# Reshaping a nanobody interface on a PqqD family protein

The surface covered by the nanobody combined a stretch of β-strands with the face of a neighbouring helix, offering exposed backbone, hydrophobic side chains and scattered charges. It belonged to the target, an HPr-rel-A system PqqD family protein from Geoalkalibter. All structures and binding outcomes here were computed, and none was measured in an experiment.

Target sequence: MGKEAVRRWQTTDSLRLRWRCWDNEHIAFNCNSGDIHLLNPIAAEALKSLQRSAFSVDGLVQSISESLNIANDSDLYHNVHQFVLKLARLGLVHPVDDSC

Starting nanobody: DVQLVESGGGLVQPGGSLRLSCAASGRTISDYIMGWFRQAPGKAREFVVAITPRGLTFDAVSLEGRFTISRDNAKNTVYLQINSLRPEDTAVYYCASERVKRGGFYRLGLKAEYWGQGTLVTVSS

Folding the sequences together gives this model.
């Protein structure tokens, strides 16, 4: 298995989020950009996890499955994978690069 | 297609209060995250406060709780109550919206889907 097959993702070091949660709605305010994000529980757990450490999509899905007590299945994987790609397009996460 | 029209701006003295309105048309705003932004002369547009479809609110910490958003879905309108006005609150205030459906991930920011034309608030003695 090559390292591209287990690519890991993490939030940028400068990302500062302020969180508010009520009744399964999650708001994350990006202190750097001024953007307000509305997230469901899966997305909020994913983003919080990526702030704590780097994860592959597989690892992130497993962590979310355990944290939220939901099935680790292909639907969860697809949902999480698409969310990570969306975060990357917004500049909120980046792949962990072996080269300096 | 959503159109947003702000109103209620004007000249006020420091320490005063204002209530701004944002009337929406074209679609109901019940499925939208709604927010207020402002732009002071010579400065970048900045976030003030937002409200989710279910009524969860978030405000910028620097505003010290002086700014309160509310929504009236029956009137298709969002309000901004501004208290304890200061000269640095002088700005054009803009209403913005982004459509959400329950679940997922959505963003309200400077590239928001819909914007009003703004209403000017001037705070001077």
């Amino acid at each position: 298995m090559g390292k591209e097959a287990v690519r890991r993702w993490q939030t940028t070091d400068s990302l500062r989020l302020r969180w508010r949660c009520w009744d399964n709605e999650h708001i994350a305010f990006n202190c750097n950009s001024g953007d307000i994000h509305l997230l469901n529980p899966i997305a909020a757990e994913a983003l919080k996890s990526l702030q704590r450490s780097a994860f592959s999509v597989d690892g992130l899905v497993q962590s979310i499955s355990e944290s939220l007590n939901i099935a680790n299945d292909s639907d969860l994987y697809h949902n999480v994978h698409q969310f990570v790609l969306k975060l990357a397009r917004l500049g909120l996460v980046h792949p962990v690069d072996d080269s300096c | 297609d959503v159109q947003l029209v702000e109103s209620g701006g004007g000249l006020v003295q420091p320490g005063g209060s204002l209530r701004l309105s944002c009337a929406a048309s074209g679609r109901t705003i019940s499925d939208y995250i709604m927010g207020w932004f402002r732009q002071a002369p010579g400065k970048a547009r900045e976030f003030v406060v937002a409200i989710t479809p279910r009524g969860l609110t978030f405000d910028a910490v620097s505003l010290e709780g002086r700014f309160t958003i509310s929504r009236d879905n029956a009137k298709n309108t969002v309000y901004l109550q501004i208290n304890s006005l200061r000269p640095e609150d002088t700005a054009v205030y803009y209403c913005a919206s982004e459509r959400v459906k329950r679940g997922g991930f959505y963003r309200l920011g400077l590239k928001a889907e819909y914007w009003g034309q703004g209403t000017l608030v001037t705070v001077s003695s």

Residues are numbered sequentially along each chain, without an antibody numbering scheme. Each round edited the parent sequence, meaning the best design up to that point, and was compared with it. Only improvements were carried forward.

## Round 1: F105D

Binder F105, in CDR3, lay against target H37, L39, F83, K86, L87 and L90. Basically, F105D left predicted binding about where it was. The aspartate lost target L87 and L90 but formed a hydrogen bond to H37 and a salt bridge with K86. Polar bonds at the rim of this pocket may have offset the lost hydrophobic packing.

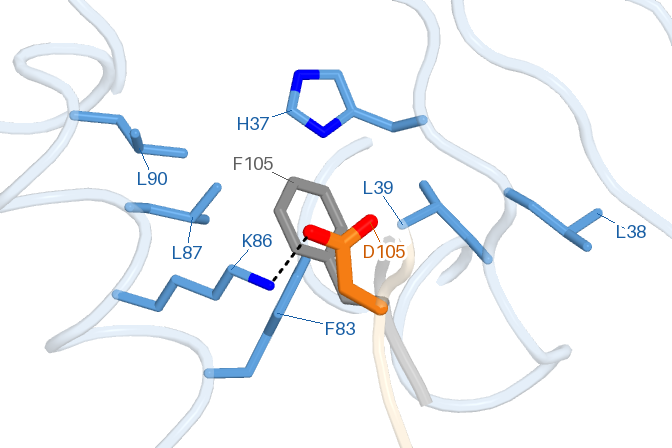
F105D is shown with the old side chain in gray, the new in orange, and target residues including H37, F83 and K86 in blue. In every panel, a dashed line is a polar contact in that particular model; the discussion ignores those that don't recur across predictions.

## Round 2: I33L+A112S

Binder I33, in CDR1, grazed target I36, while binder A112, in CDR3, had no stable contact. The I33L+A112S variant's predicted engagement with the target intensified greatly, and it became the parent sequence. L33 brushed target I36 and L38, and S112 still lacked a steady partner. Elsewhere, backbone hydrogen bonds appeared from binder R54 and Y106 to target E25 and H37, respectively. The loops may have settled better, but neither edit could be credited alone.

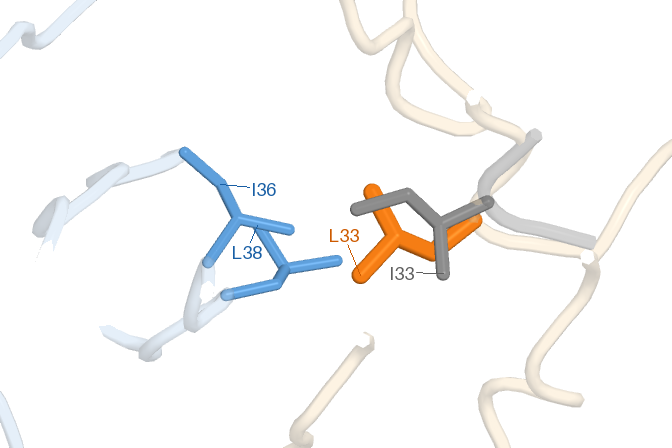
I33L is shown beside target I36 and L38.

## Round 3: L108I

Binder L108, in CDR3, paired its backbone with that of target I36 and also packed against it. The modelled interaction made by the L108I variant lost much strength against the parent sequence. The backbone bond survived, but both this position and binder A50 stopped packing on target I36. Isoleucine branches next to the backbone, which may have fitted poorly so near the target strand.

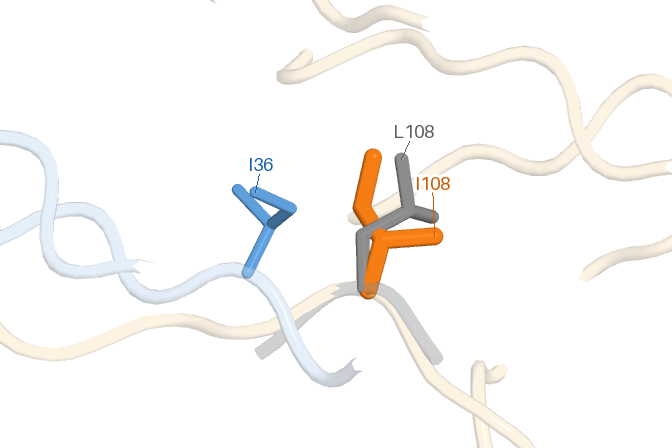
L108I is shown beside target I36.

## Round 4: G104A

Binder G104, in CDR3, made a backbone-to-backbone hydrogen bond with target N40. Under G104A, predicted binding was essentially unaffected. Alanine kept that bond, suggesting that a methyl group fitted here but added little.

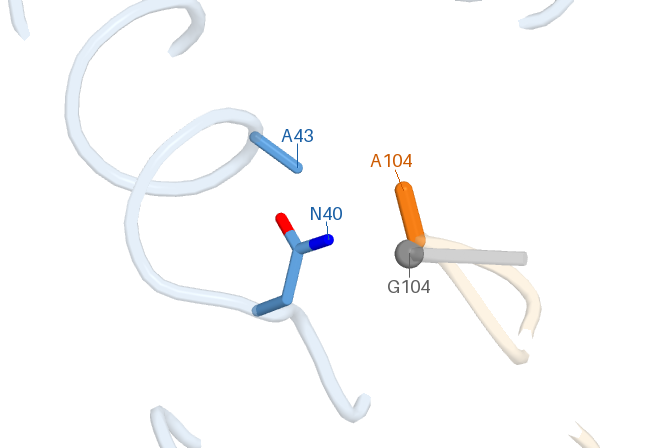
G104A is shown with target N40 and A43.

## Round 5: R54V+G104Q

Binder R54, in CDR2, formed a salt bridge with target D23 and hydrogen bonds to D23 and E25, while binder G104 bonded to target N40. Predicted affinity for the R54V+G104Q variant went down. V54 retained only packing on target E25, whereas Q104 kept the backbone bond and added packing on target N40 and N79. Removing a positive charge from an acidic patch was a plausible cause, though the edits were not separated.

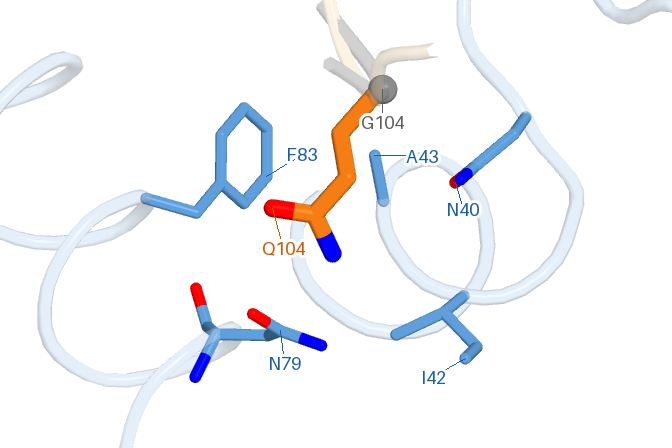
G104Q is shown among target residues including N40 and N79.

## Round 6: R107D

Binder R107, in CDR3, rested on target D35, H37 and L90. R107D pushed predicted binding downward. Of those partners, the aspartate reached only H37. Its shorter reach, and perhaps repulsion from target D35, could explain the decline.

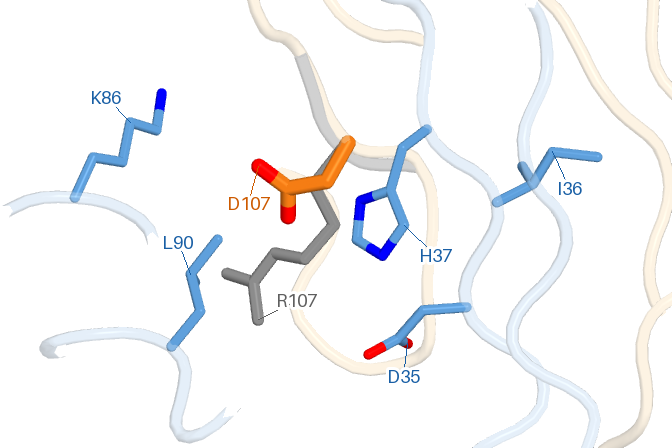
R107D is shown near target D35, H37 and L90.

## Round 7: F105I

Binder F105 still filled the pocket between target H37 and L39 and the helix carrying F83. With F105I, computed engagement intensified, and the edit joined the parent sequence. Isoleucine gave up target H37 and L90, reached A43, and made a backbone hydrogen bond to K86. A smaller hydrophobic group may have seated the loop better; as with aspartate, the ring appeared dispensable at this position.

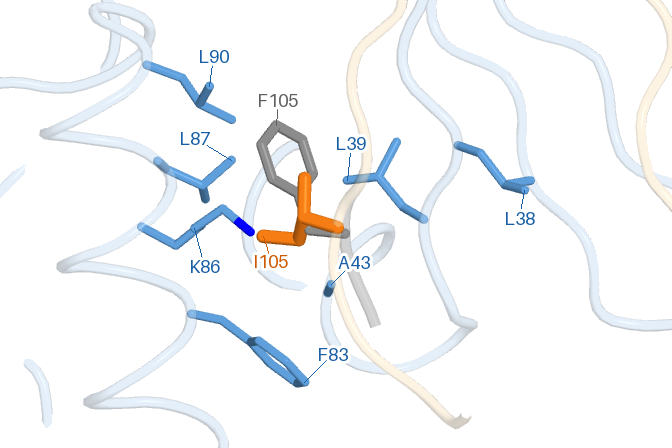
F105I is shown with target L39, A43, F83 and K86.

## Round 8: D59T+V100I

Binder D59, in CDR2, lightly touched target R18, and binder V100, in CDR3, leaned on target L38. The D59T+V100I variant's modelled interaction lost strength against the parent sequence. T59 had no lasting contact, while I100 stayed on target L38. Either lost charge attraction or extra bulk could have been responsible.

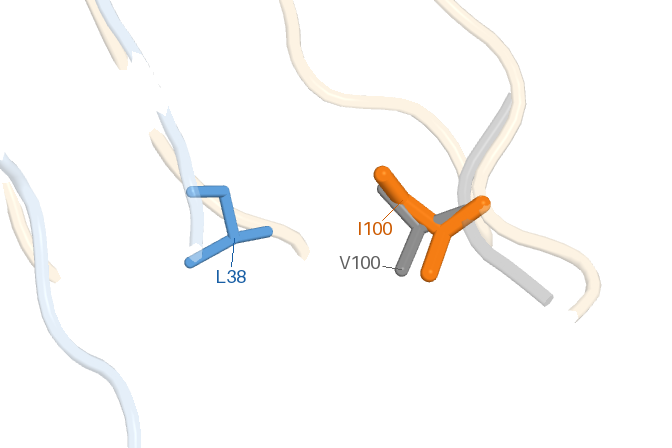
V100I is shown beside target L38.

## Round 9: R107Y+L108G

Binder R107 lay against target D35, H37 and L90, and binder L108 bonded to the backbone of target I36. Under R107Y+L108G, predicted binding was better, and this variant became the parent sequence.

The pose shifted. Both new residues bonded to the backbone of target L38, and Y107 packed along target L38, L39 and N40. Binder I105 now bonded to target N40, binder Y106 occupied the pocket at target H37 and F83, and binder R102 gained a salt bridge with target E25. Glycine's flexibility may have let CDR3 slide along the strand while tyrosine supplied packing, although neither edit was tried alone.

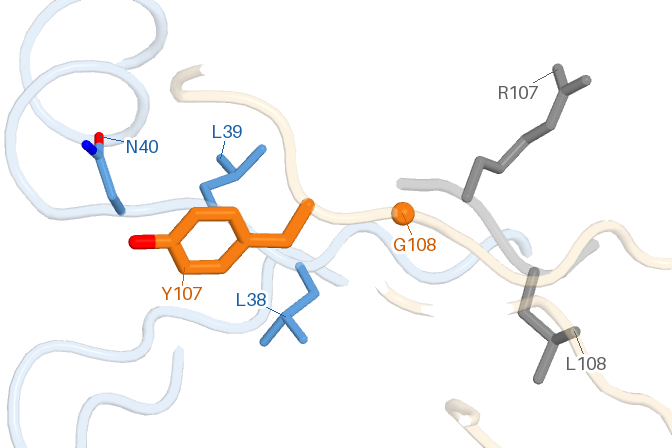
R107Y+L108G is shown at target L38, L39 and N40, with the old binder laid onto the new pose.

## Round 10: L56G+Y106F

Binder L56, in CDR2, nestled among target R20, W22, E25 and I27, while binder Y106 hydrogen-bonded to target H37 from its pocket. Predicted affinity for L56G+Y106F fell sharply. G56 only skimmed target W22, and F106 lost the hydrogen bond and the contact with target L90. Both edits removed interactions, so both may have contributed.

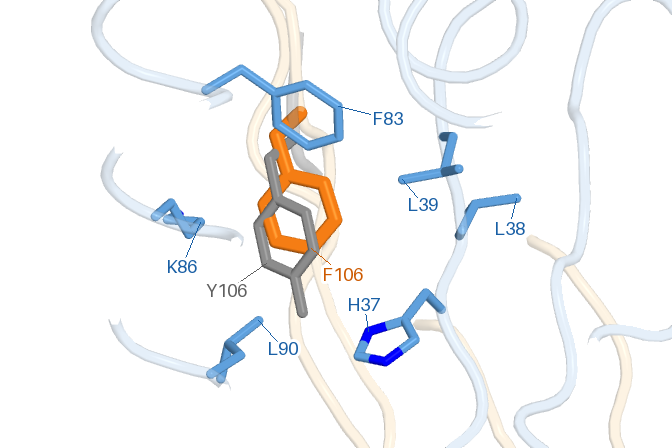
Y106F is shown with target H37, F83, K86 and L90.

## Round 11: Y106K+Y107T

Binder Y106 packed on target H37, L39, F83, K86 and L90, and binder Y107 ran along target L38 to N40. Basically, Y106K+Y107T pushed expected binding steeply downward. The binder could not be placed reliably, leaving the new contacts unknown. Replacing both rings with polar side chains probably removed too much packing.

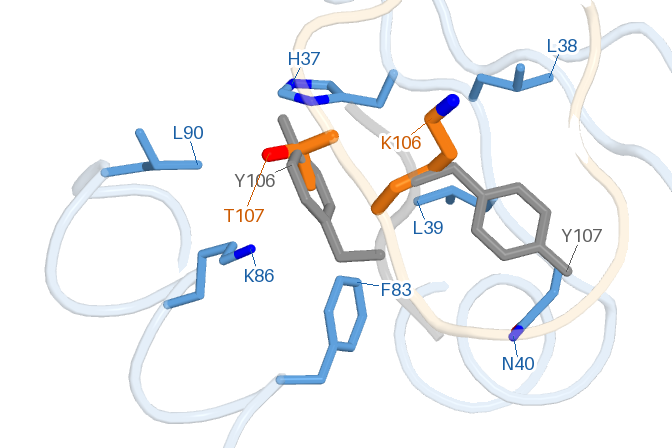
Y106K+Y107T is shown with target H37, L38, L39 and F83.

## Round 12: F58R

Binder F58, in CDR2, covered target R18, R20, I27, F29 and I36. The F58R variant's predicted engagement faded. Arginine kept only target R18 and I27, and brought its positive charge close to that of R18. Repulsion and reduced hydrophobic contact were the likely costs.

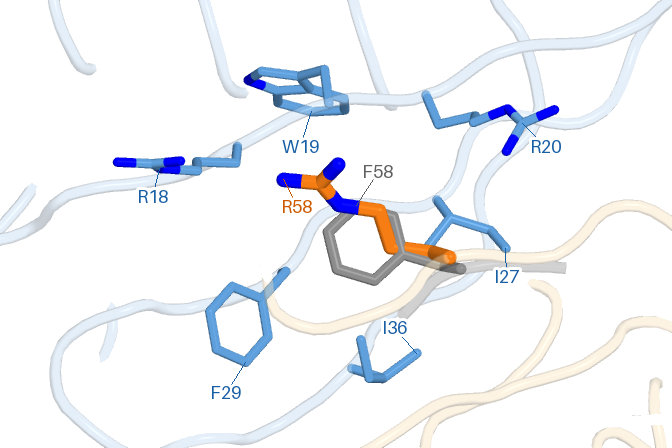
F58R is shown with target R18, I27, F29 and I36.

## Round 13: T57K+F58Y

Binder T57, in CDR2, hydrogen-bonded to target R20 through backbone and side chain, beside the patch under binder F58. The T57K+F58Y variant's computed interaction roughly kept the strength of the parent sequence. Y58 preserved the ring's contacts, K57 kept only the backbone bond, and binder D59 gained a salt bridge with target R20. That bridge may have compensated for the lost bond.

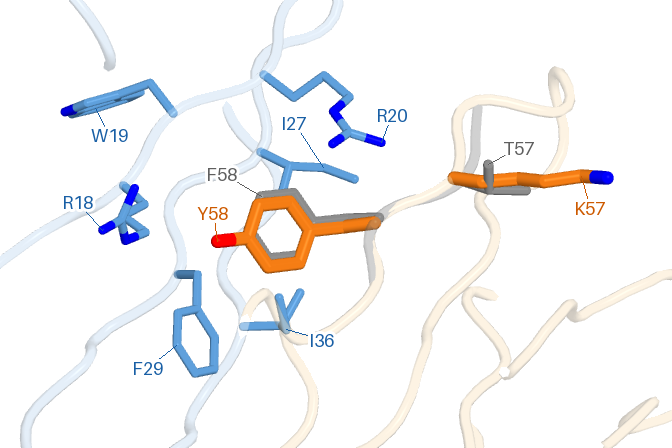
T57K+F58Y is shown with target R18, R20, I27 and F29.

## Round 14: V100W

Binder V100 sat against target L38. Under V100W, predicted binding was far worse. Tryptophan found no stable contact, and the salt bridge from binder R102 to target E25 disappeared. The large ring probably did not fit and disturbed CDR3.

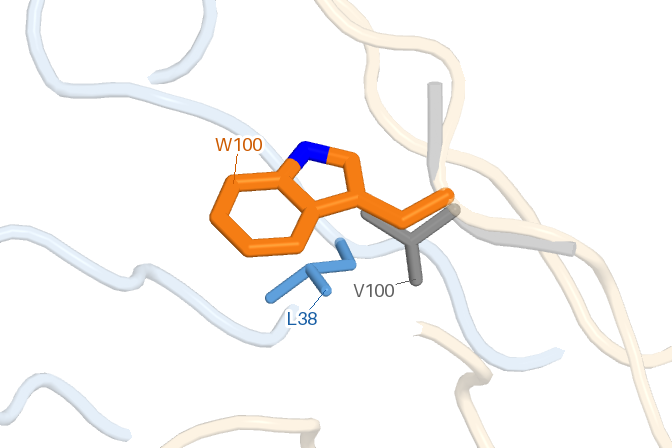
V100W is shown beside target L38.

## Round 15: L56P+G109I

Binder L56 contacted target R20, W22, E25 and I27, while binder G109, in CDR3, grazed target I36 and H37. Predicted affinity for L56P+G109I went down. I109 gained packing on target D35, H37 and L90, but P56 kept only target W22, and binder T52 lost its hold on target E25 and I27. Disruption of CDR2 seemed to outweigh the added packing.

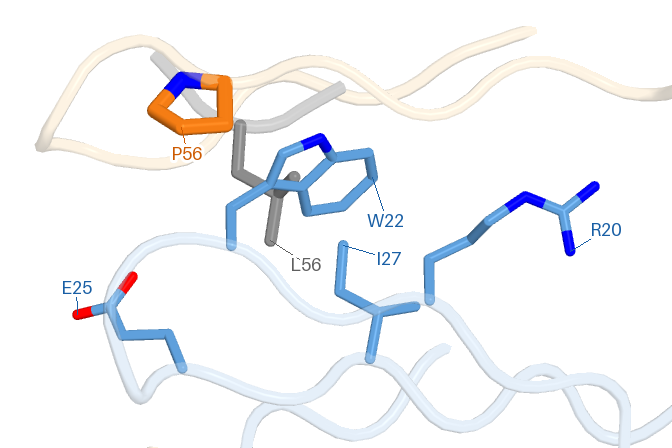
L56P is shown with target R20, W22, E25 and I27.

## Round 16: Y106H+Y107L

Binder Y106 filled the pocket by target F83, and binder Y107 bonded to the backbone of target L38. Y106H+Y107L drove modelled binding far down. The positions exchanged roles, with H106 taking the backbone bond and L107 entering the pocket. CDR3 apparently slipped back toward its earlier alignment, which may have suited these side chains poorly.

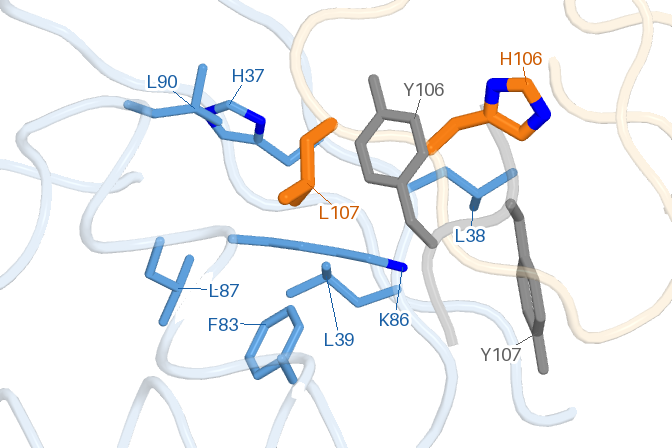
Y106H+Y107L is shown at target H37, L38 and F83, with the old binder laid onto the new pose.

## Round 17: Y107F

Binder Y107 lay along target L38, L39 and N40, with its backbone bonded to L38. The Y107F variant's predicted engagement faded markedly. Phenylalanine kept all of these interactions, so the contacts did not explain why losing the hydroxyl cost so much.

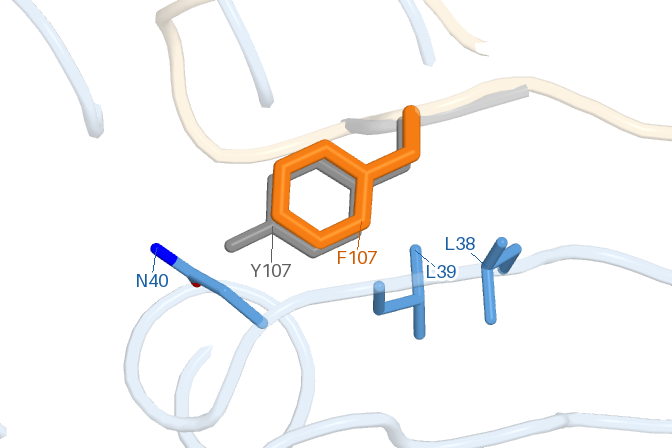
Y107F is shown with target L38, L39 and N40.

## Round 18: L56I+L110G

Binder L56 packed on target R20, W22, E25 and I27, and binder L110, in CDR3, bonded to the backbone of target I36. The L56I+L110G variant's predicted interaction was far weaker than that of the parent sequence. I56 lost target R20. G110 kept its bond, but binder K111 and S112 lost their contacts with target D35. Altered shape in CDR2, a looser CDR3, or both may have been the cause.

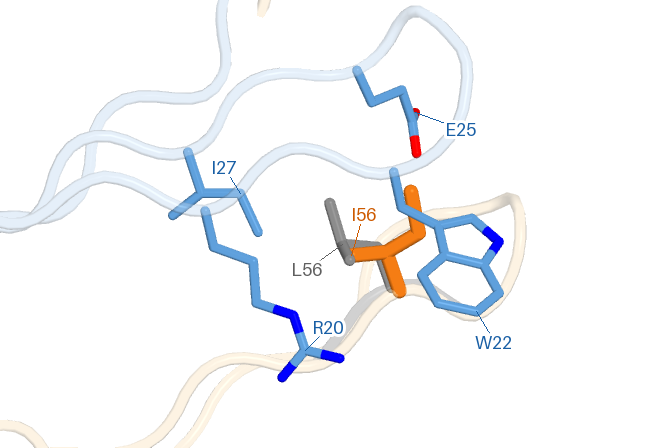
L56I is shown with target R20, W22, E25 and I27.

## What the target wants from a binder

The best design came from round 9 and carried I33L+F105I+R107Y+L108G+A112S. It was predicted to bind far better than the start, with a confidently modelled interface.

Final nanobody: DVQLVESGGGLVQPGGSLRLSCAASGRTISDYLMGWFRQAPGKAREFVVAITPRGLTFDAVSLEGRFTISRDNAKNTVYLQINSLRPEDTAVYYCASERVKRGGIYYGGLKSEYWGQGTLVTVSS

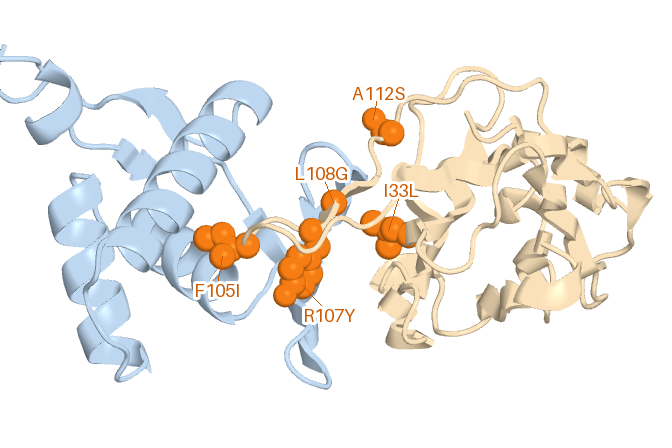
The final complex is shown with the target in pale blue, the binder in pale orange, and side chains that differ from the start as orange spheres.

The predictions favored a CDR3 whose backbone paired with target I36, L38 and N40. On the binder, this went with isoleucine at 105, a pocket-filling tyrosine at 106, tyrosine specifically at 107, glycine at 108 and a compact valine at 100. Binder L33 and S112 were favored as a pair.

In CDR2, the predictions favored arginine at 54 facing target D23 and E25, leucine at 56 against target W22 and I27, and an aromatic ring at 58 over target F29 and I36. The evidence for binder positions 54, 56 and 106 came only from paired edits and was less certain.

They disfavored a large ring at binder position 100, a positive charge at 58 beside target R18, and replacement of the adjacent tyrosines, even by closely similar side chains.